Researcher: The target is Cmr5, a CRISPR system Cmr subunit from Thermotoga.

Target sequence: MGTCLEVMKMKTLSLELAKLAMNLVEEVEKDKRDDYLRDVKGLGSMIVQNGLMGTILFLKKKGKNKVVDHLGKMIEHLTLEDGIVERLMENEFLDARTYLKAQIAALECAKWLKRCGEVLLGGEENETT

Starting minibinder: SELKEFAVRMIQIMSKFKEDKDPKRADDYKNFAKEVDASGAESAEDLAAMIEKTGKKIGSSVLFLLADVVLPAN

In silico complex, binder last:
Amino acid sequence: MGTCLEVMKMKTLSLELAKLAMNLVEEVEKDKRDDYLRDVKGLGSMIVQNGLMGTILFLKKKGKNKVVDHLGKMIEHLTLEDGIVERLMENEFLDARTYLKAQIAALECAKWLKRCGEVLLGGEENETT
Amino acid sequence: SELKEFAVRMIQIMSKFKEDKDPKRADDYKNFAKEVDASGAESAEDLAAMIEKTGKKIGSSVLFLLADVVLPAN
Repeated sequence: MGTCLEVMKMKTLSLELAKLAMNLVEEVEKDKRDDYLRDVKGLGSMIVQNGLMGTILFLKKKGKNKVVDHLGKMIEHLTLEDGIVERLMENEFLDARTYLKAQIAALECAKWLKRCGEVLLGGEENETT
Repeated sequence: SELKEFAVRMIQIMSKFKEDKDPKRADDYKNFAKEVDASGAESAEDLAAMIEKTGKKIGSSVLFLLADVVLPAN
């Protein structure tokens, strides 16, 4: 366990990310919810397998603009840096430290989008989503 | 508390999303959100206990989400 201050900071940030993810998932239109849920359920593993850049470019190519937008908003919230996703989409150079920070943030953000998506959008067919 | 407010909002959104296809369940969620909001429950443990009590109606996923957000709470 880190210092007491670091632990409290992590817990506060978790609630902030959960609230942000909740609000972003609420934005998803009824006819897009099943697709969105599928996308966010795989988002974290896609980042692990393909990296942040590869994930963003793939999602953009597939027209998953809402998912890219949500991920970008959460990364900006966590890193306090604007426009990272936009810079990556334009192949703008990021130094290794900035890119690593963004990728670590993206994994945490994907975790909360998946968790909130599963709770709010989970299918009625199984009721145990 | 901020945690209680988060839990209430989650349940309200779940209700909203189920209105069209399962209005009875949506109504159950709405009523449960009112119960949680009106209660004295503030800690993650208290909220988890309330949700677990009605787990068939709300599902256990909210319980796991609360645990992930705030262990330890406040």

All structures and outcomes here are computed, not measured.

The first variant combines F6D and K18A. In the binder's first helix, F6 rests against target L15, A18, K19 and M22, while K18 grazes target G122. What's the predicted effect on binding?

Modeller: Strongly negative. The variant can't be placed reliably on the target. A charged aspartate in that largely nonpolar patch is the likely cause, though K18A may contribute. The starting design remains the baseline.

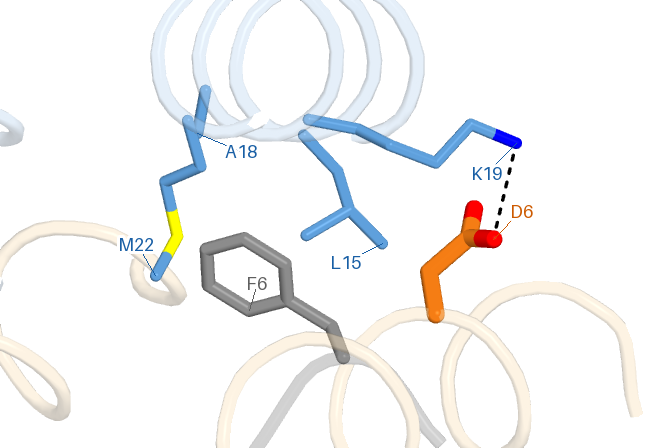
F6D beside target L15, A18, K19 and M22, with the old side chain gray, the new one orange and target residues blue. Throughout, dashed lines are the polar contacts of just the one model drawn; the discussion ignores those that don't recur across predictions.

Researcher: Take E2Y with R25N. Binder E2 touches target L15 and forms a salt bridge with K19; binder R25, in helix 2, forms one with target E127. Does predicted binding drop?

Modeller: Yes, it drops. Y2 only brushes L15, and N25 makes no lasting contact. Both salt bridges go, and either loss could matter.

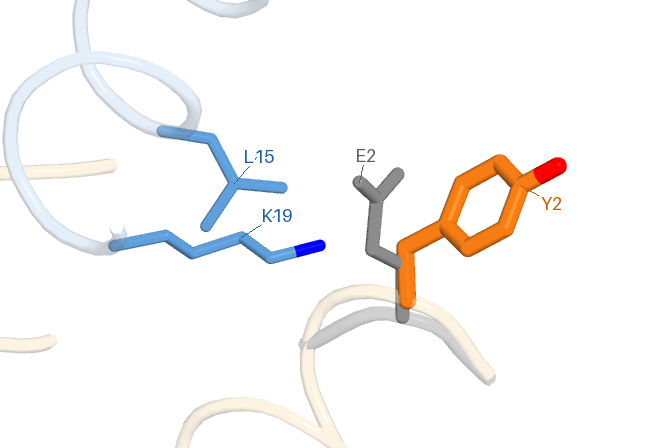
E2Y beside target L15 and K19.

Researcher: How would you characterise F6I with L71Y? F6 covers that patch around target A18, while binder L71 sits in a loop, clear of the target.

Modeller: Unfavourable: modelled binding suffers. I6 misses A18, and Y71 stays clear. Binder E2 also loses its salt bridge, and binder M10 parts from target V119 and L120. The smaller side chain at 6 may seat the helix less well, though the edits aren't separated.

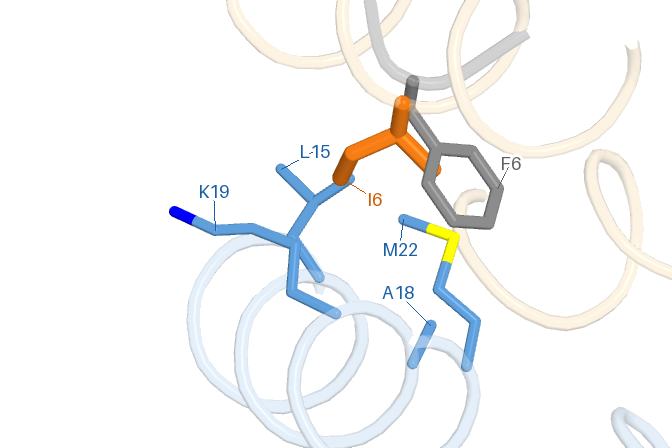
F6I beside target L15, A18, K19 and M22.

Researcher: Now F6V with D20A, replacing the same ring and binder D20, which pairs with target K30 from the far end of helix 1. Is the variant or the baseline predicted to bind more tightly?

Modeller: The baseline. V6 reaches only target L15 and K19, binder M10 loses V119, and alanine at 20 can't form the salt bridge. Lost packing, lost charge pairing or both could explain it.

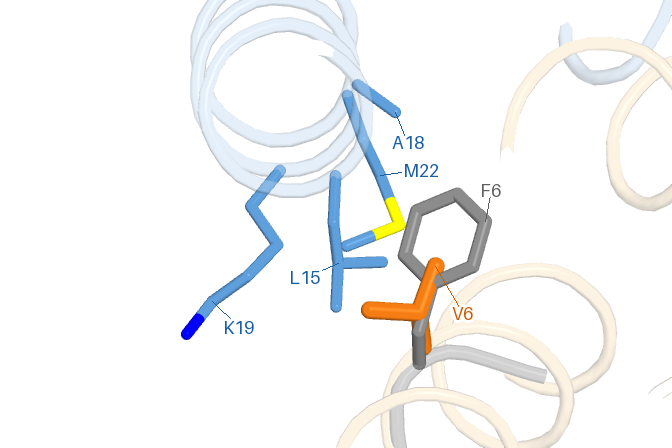
F6V beside target L15, A18, K19 and M22.

Researcher: Binder M10, in helix 1, nestles among target M22, V119 and L120. Is predicted binding gained or reduced with M10E?

Modeller: Greatly reduced, and no dependable binding arrangement emerges. Glutamate probably has to shed water among those hydrophobic side chains, with little to repay the cost.

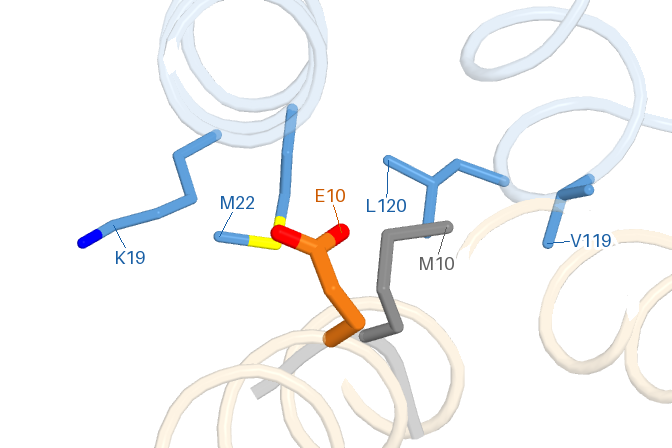
M10E laid onto the earlier design's pose, with target K19, M22, V119 and L120.

Researcher: Binder K21, at the end of helix 1, has no stable target contact. What's the expected effect of K21N?

Modeller: Neutral. N21 skims target K30, and binder K18 gains a salt bridge with target E127, without a clear benefit. The position seems peripheral, and K21 stays.

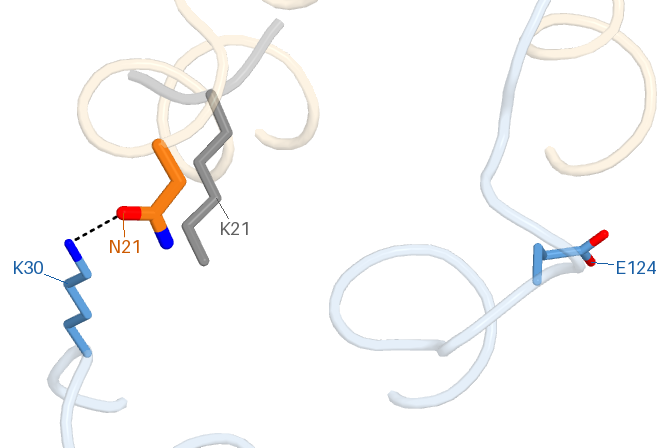
K21N near target K30 and E124.

Researcher: Judge F17W with S61T. Binder F17, in helix 1, lies against target E26, R33, L120 and L121; binder S61, in helix 4, grazes V119. Does modelled binding fall?

Modeller: Yes, it falls. W17 keeps the same partners and T61 sits more firmly against V119, so the contacts explain neither the drop nor which edit causes it.

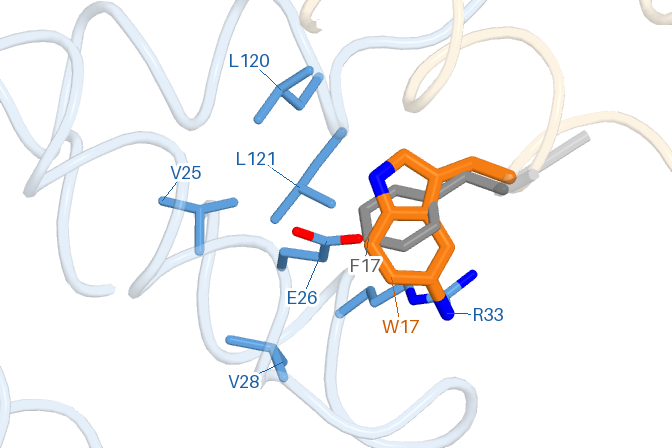
F17W among target V25, E26, R33, L120 and L121.

Researcher: Binder V69, in helix 4, touches target L15 and W112. How would you describe V69I?

Modeller: Favourable: predicted binding improves. I69 keeps both partners and reaches target A18 too. Its extra carbon probably fills spare hydrophobic space while preserving valine's branched shape. V69I joins the baseline.

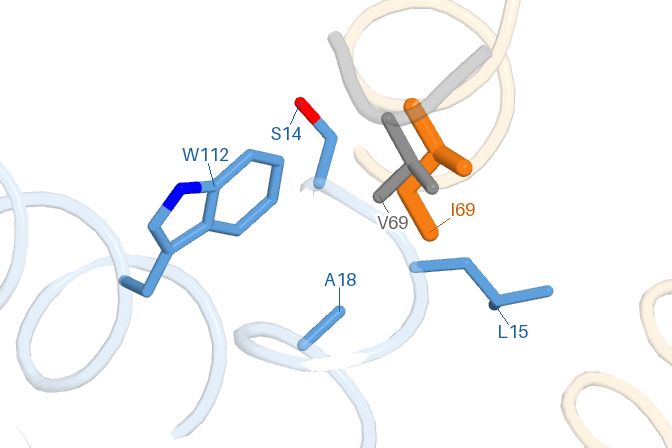
V69I beside target S14, L15, A18 and W112.

Researcher: Compare M14E plus K56R with that baseline. Binder M14, in helix 1, leans on target V119; binder K56, in helix 3, has no regular partner on the target. Which design should bind more tightly?

Modeller: The baseline, by prediction. E14 only skims V119 and L120, and R56 remains unengaged. Putting charge against hydrophobic residues is the likelier problem, although M14E isn't isolated.

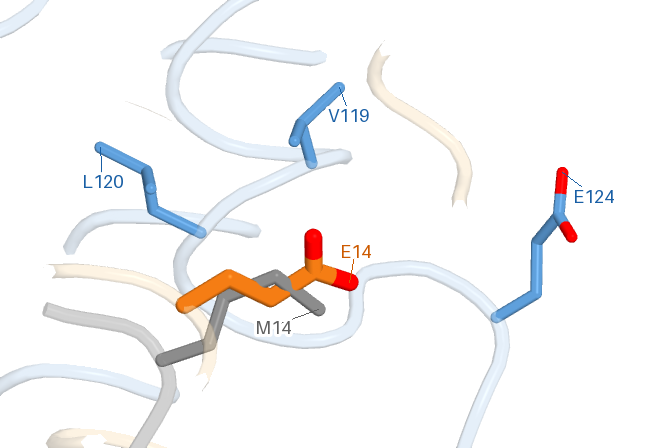
M14E near target V119, L120 and E124.

Researcher: Is modelled binding gained or reduced with F6L alone, replacing the ring against target L15, A18, K19 and M22?

Modeller: Reduced. L6 misses A18, and binder M10 and M14 both lose target V119. Hydrophobicity alone seems insufficient: like isoleucine and valine, leucine apparently lacks the ring's reach and broad, flat face.

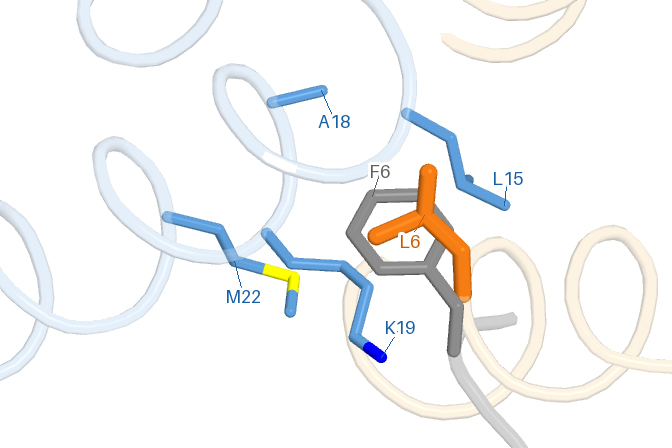
F6L beside target L15, A18, K19 and M22.

Researcher: What's the predicted effect of F17Y, on the binder ring that meets target E26, R33, L120 and L121?

Modeller: Neutral. Y17 loses E26 but holds the others. This partly polar site seems to accept a hydroxyl without rewarding it, so F17 stays.

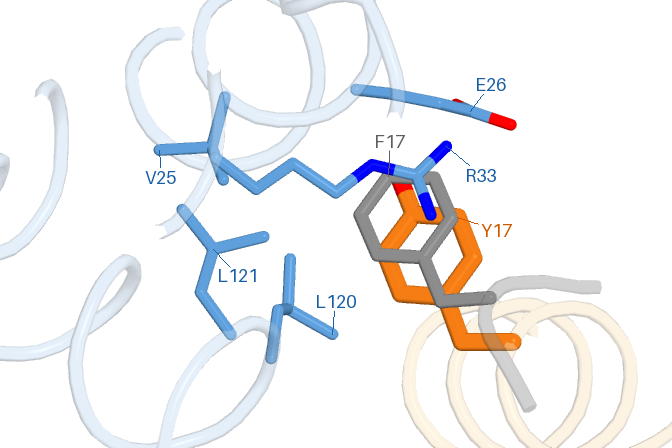
F17Y among target V25, E26, R33, L120 and L121.

Researcher: Consider R25K with V62I. In the current baseline, binder R25 only brushes target E127, and binder V62, in helix 4, only brushes V119. Does predicted binding drop?

Modeller: No, it climbs. K25 forms a salt bridge with E127, I62 still touches V119 lightly, and binder L65 loses target R115. The charge pair may explain the gain, but neither edit can take sole credit. Both enter the baseline.

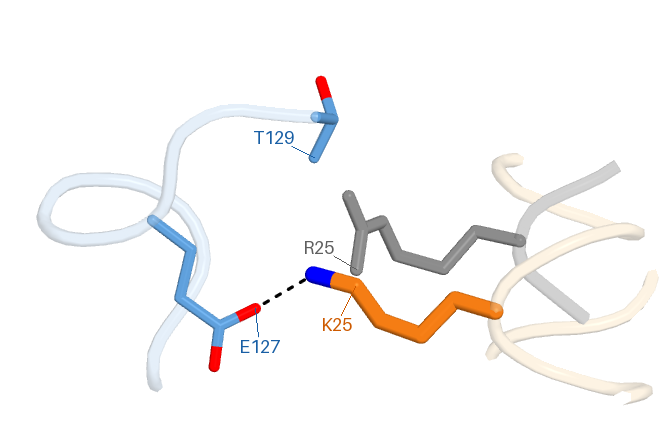
R25K near target E127 and T129.

Researcher: Characterise S61F, which replaces the binder serine just touching target V119.

Modeller: Unfavourable: expected binding suffers. F61 settles against target V119 and N126, yet the added contact doesn't help. A bulky nonpolar ring may suit this polar, acidic edge of the target poorly.

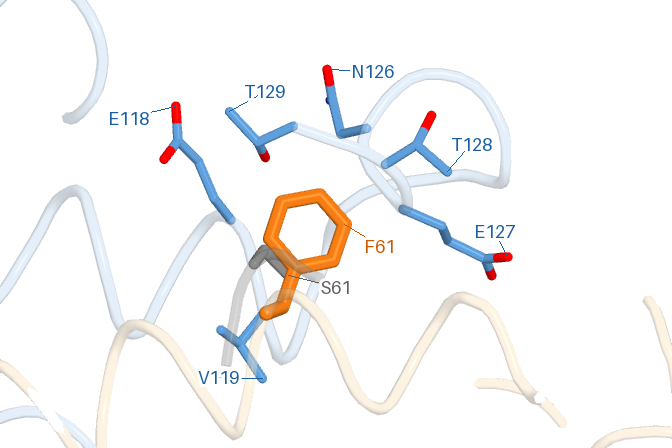
S61F near target E118, V119, N126 and E127.

Researcher: Now F6V with I62L. Binder F6 still spans target L15, A18, K19 and M22, and binder I62 grazes V119. Which is modelled as tighter, variant or baseline?

Modeller: The baseline. L62 meets V119 more fully, but V6 misses A18 and binder M10 loses V119. That echoes the other hydrophobic replacements of F6, so the effect of I62L itself is unclear.

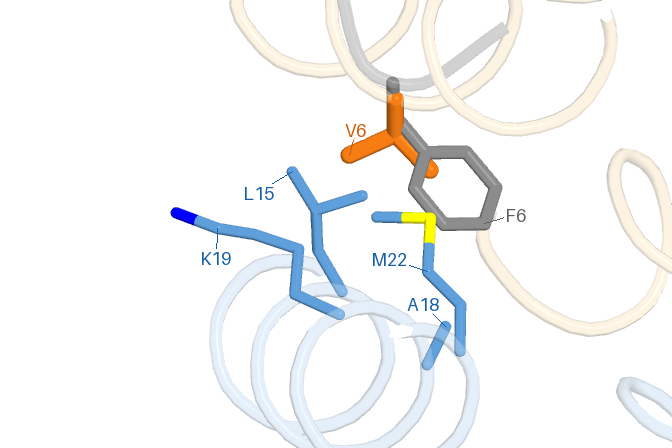
F6V beside target L15, A18, K19 and M22.

Researcher: Binder D68, in helix 4, lies against target W112 and R115, forming a salt bridge with the arginine. Is predicted binding gained or reduced with D68Q?

Modeller: Neither; it's about unchanged. Q68 loses W112 but stays against R115 and hydrogen-bonds to it, which apparently substitutes for the salt bridge. The baseline keeps D68.

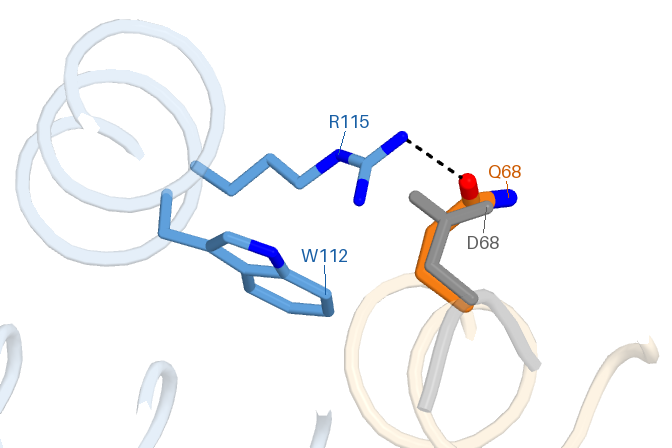
D68Q beside target W112 and R115.

Researcher: What's the expected effect of S61K, at the binder serine that lightly touches target V119?

Modeller: Positive. K61 forms a salt bridge with target E127, and the binder shifts. Its M10 gains target C116, its I62 closes on V119, and its K18 hydrogen-bonds to the backbone of G122. Meanwhile, binder L65 leaves W112 and V119, and D68 leaves W112. A flexible positive side chain probably suits this acidic edge better than a ring, though the shift may share the credit. S61K is carried forward.

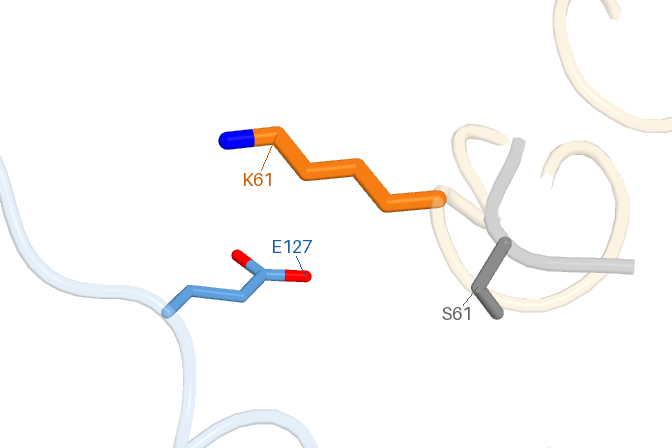
S61K with target E127, the old binder laid onto the new pose.

Researcher: Binder I62 now rests against target V119 and G122. Does modelled binding drop with I62K?

Modeller: No, it holds steady. K62 keeps both partners and hydrogen-bonds to the G122 backbone. Binder K18 loses its own bond there, D20 loosens against target K30, and L66 leaves V119. The gains and losses may cancel, and I62 stays.

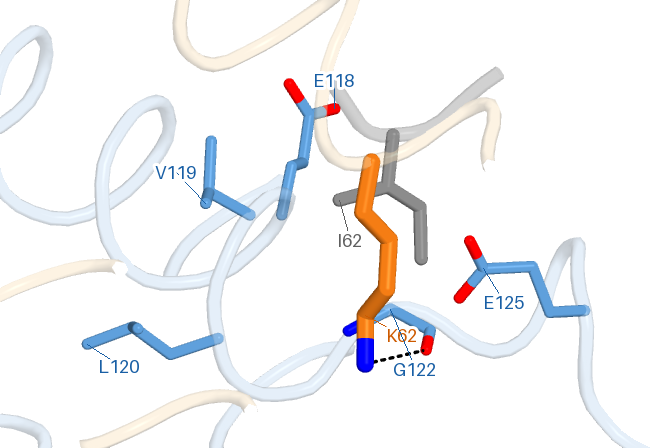
I62K near target E118, V119, L120, G122 and E125.

Researcher: Which design comes out best overall?

Modeller: The one carrying V69I, R25K, V62I and S61K. It is predicted to bind far better than the start, with a confidently modelled interface.

Its sequence: SELKEFAVRMIQIMSKFKEDKDPKKADDYKNFAKEVDASGAESAEDLAAMIEKTGKKIGSKILFLLADIVLPAN

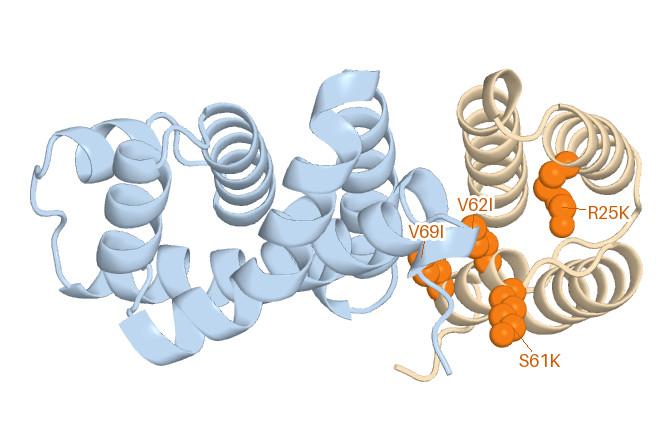
The final complex, with the target pale blue, the binder pale orange and side chains that differ from the start as orange spheres.

Researcher: What does this target want from a binder?

Modeller: The predictions favour a hydrophobic face on binder helix 1. F6 covers target L15, A18, K19 and M22, and no replacement matches its ring. M10, I13 and M14 together cover target M22, C116, V119 and L120. Position 17 takes phenylalanine or tyrosine against target R33, L120 and L121.

Around that core, the modelled design pairs opposite charges: binder E2 with target K19, binder R9 and K16 with target E26, and binder D20 with target K30.

On helix 4, the predictions favour lysine at 61, facing target E127, and isoleucine at 69, which ends up against W112 and R115. Position 68 accepts aspartate or glutamine beside R115, and 62 accepts isoleucine or lysine beside V119 and G122. Lysine at 25 helps only as part of a pair of edits, and its salt bridge is absent from the final model.

The predictions argue against smaller side chains at 6, acidic ones at 10 and probably 6 and 14, and phenylalanine at 61. Variants that strip away the outer salt bridges also fare worse, though those losses are never isolated.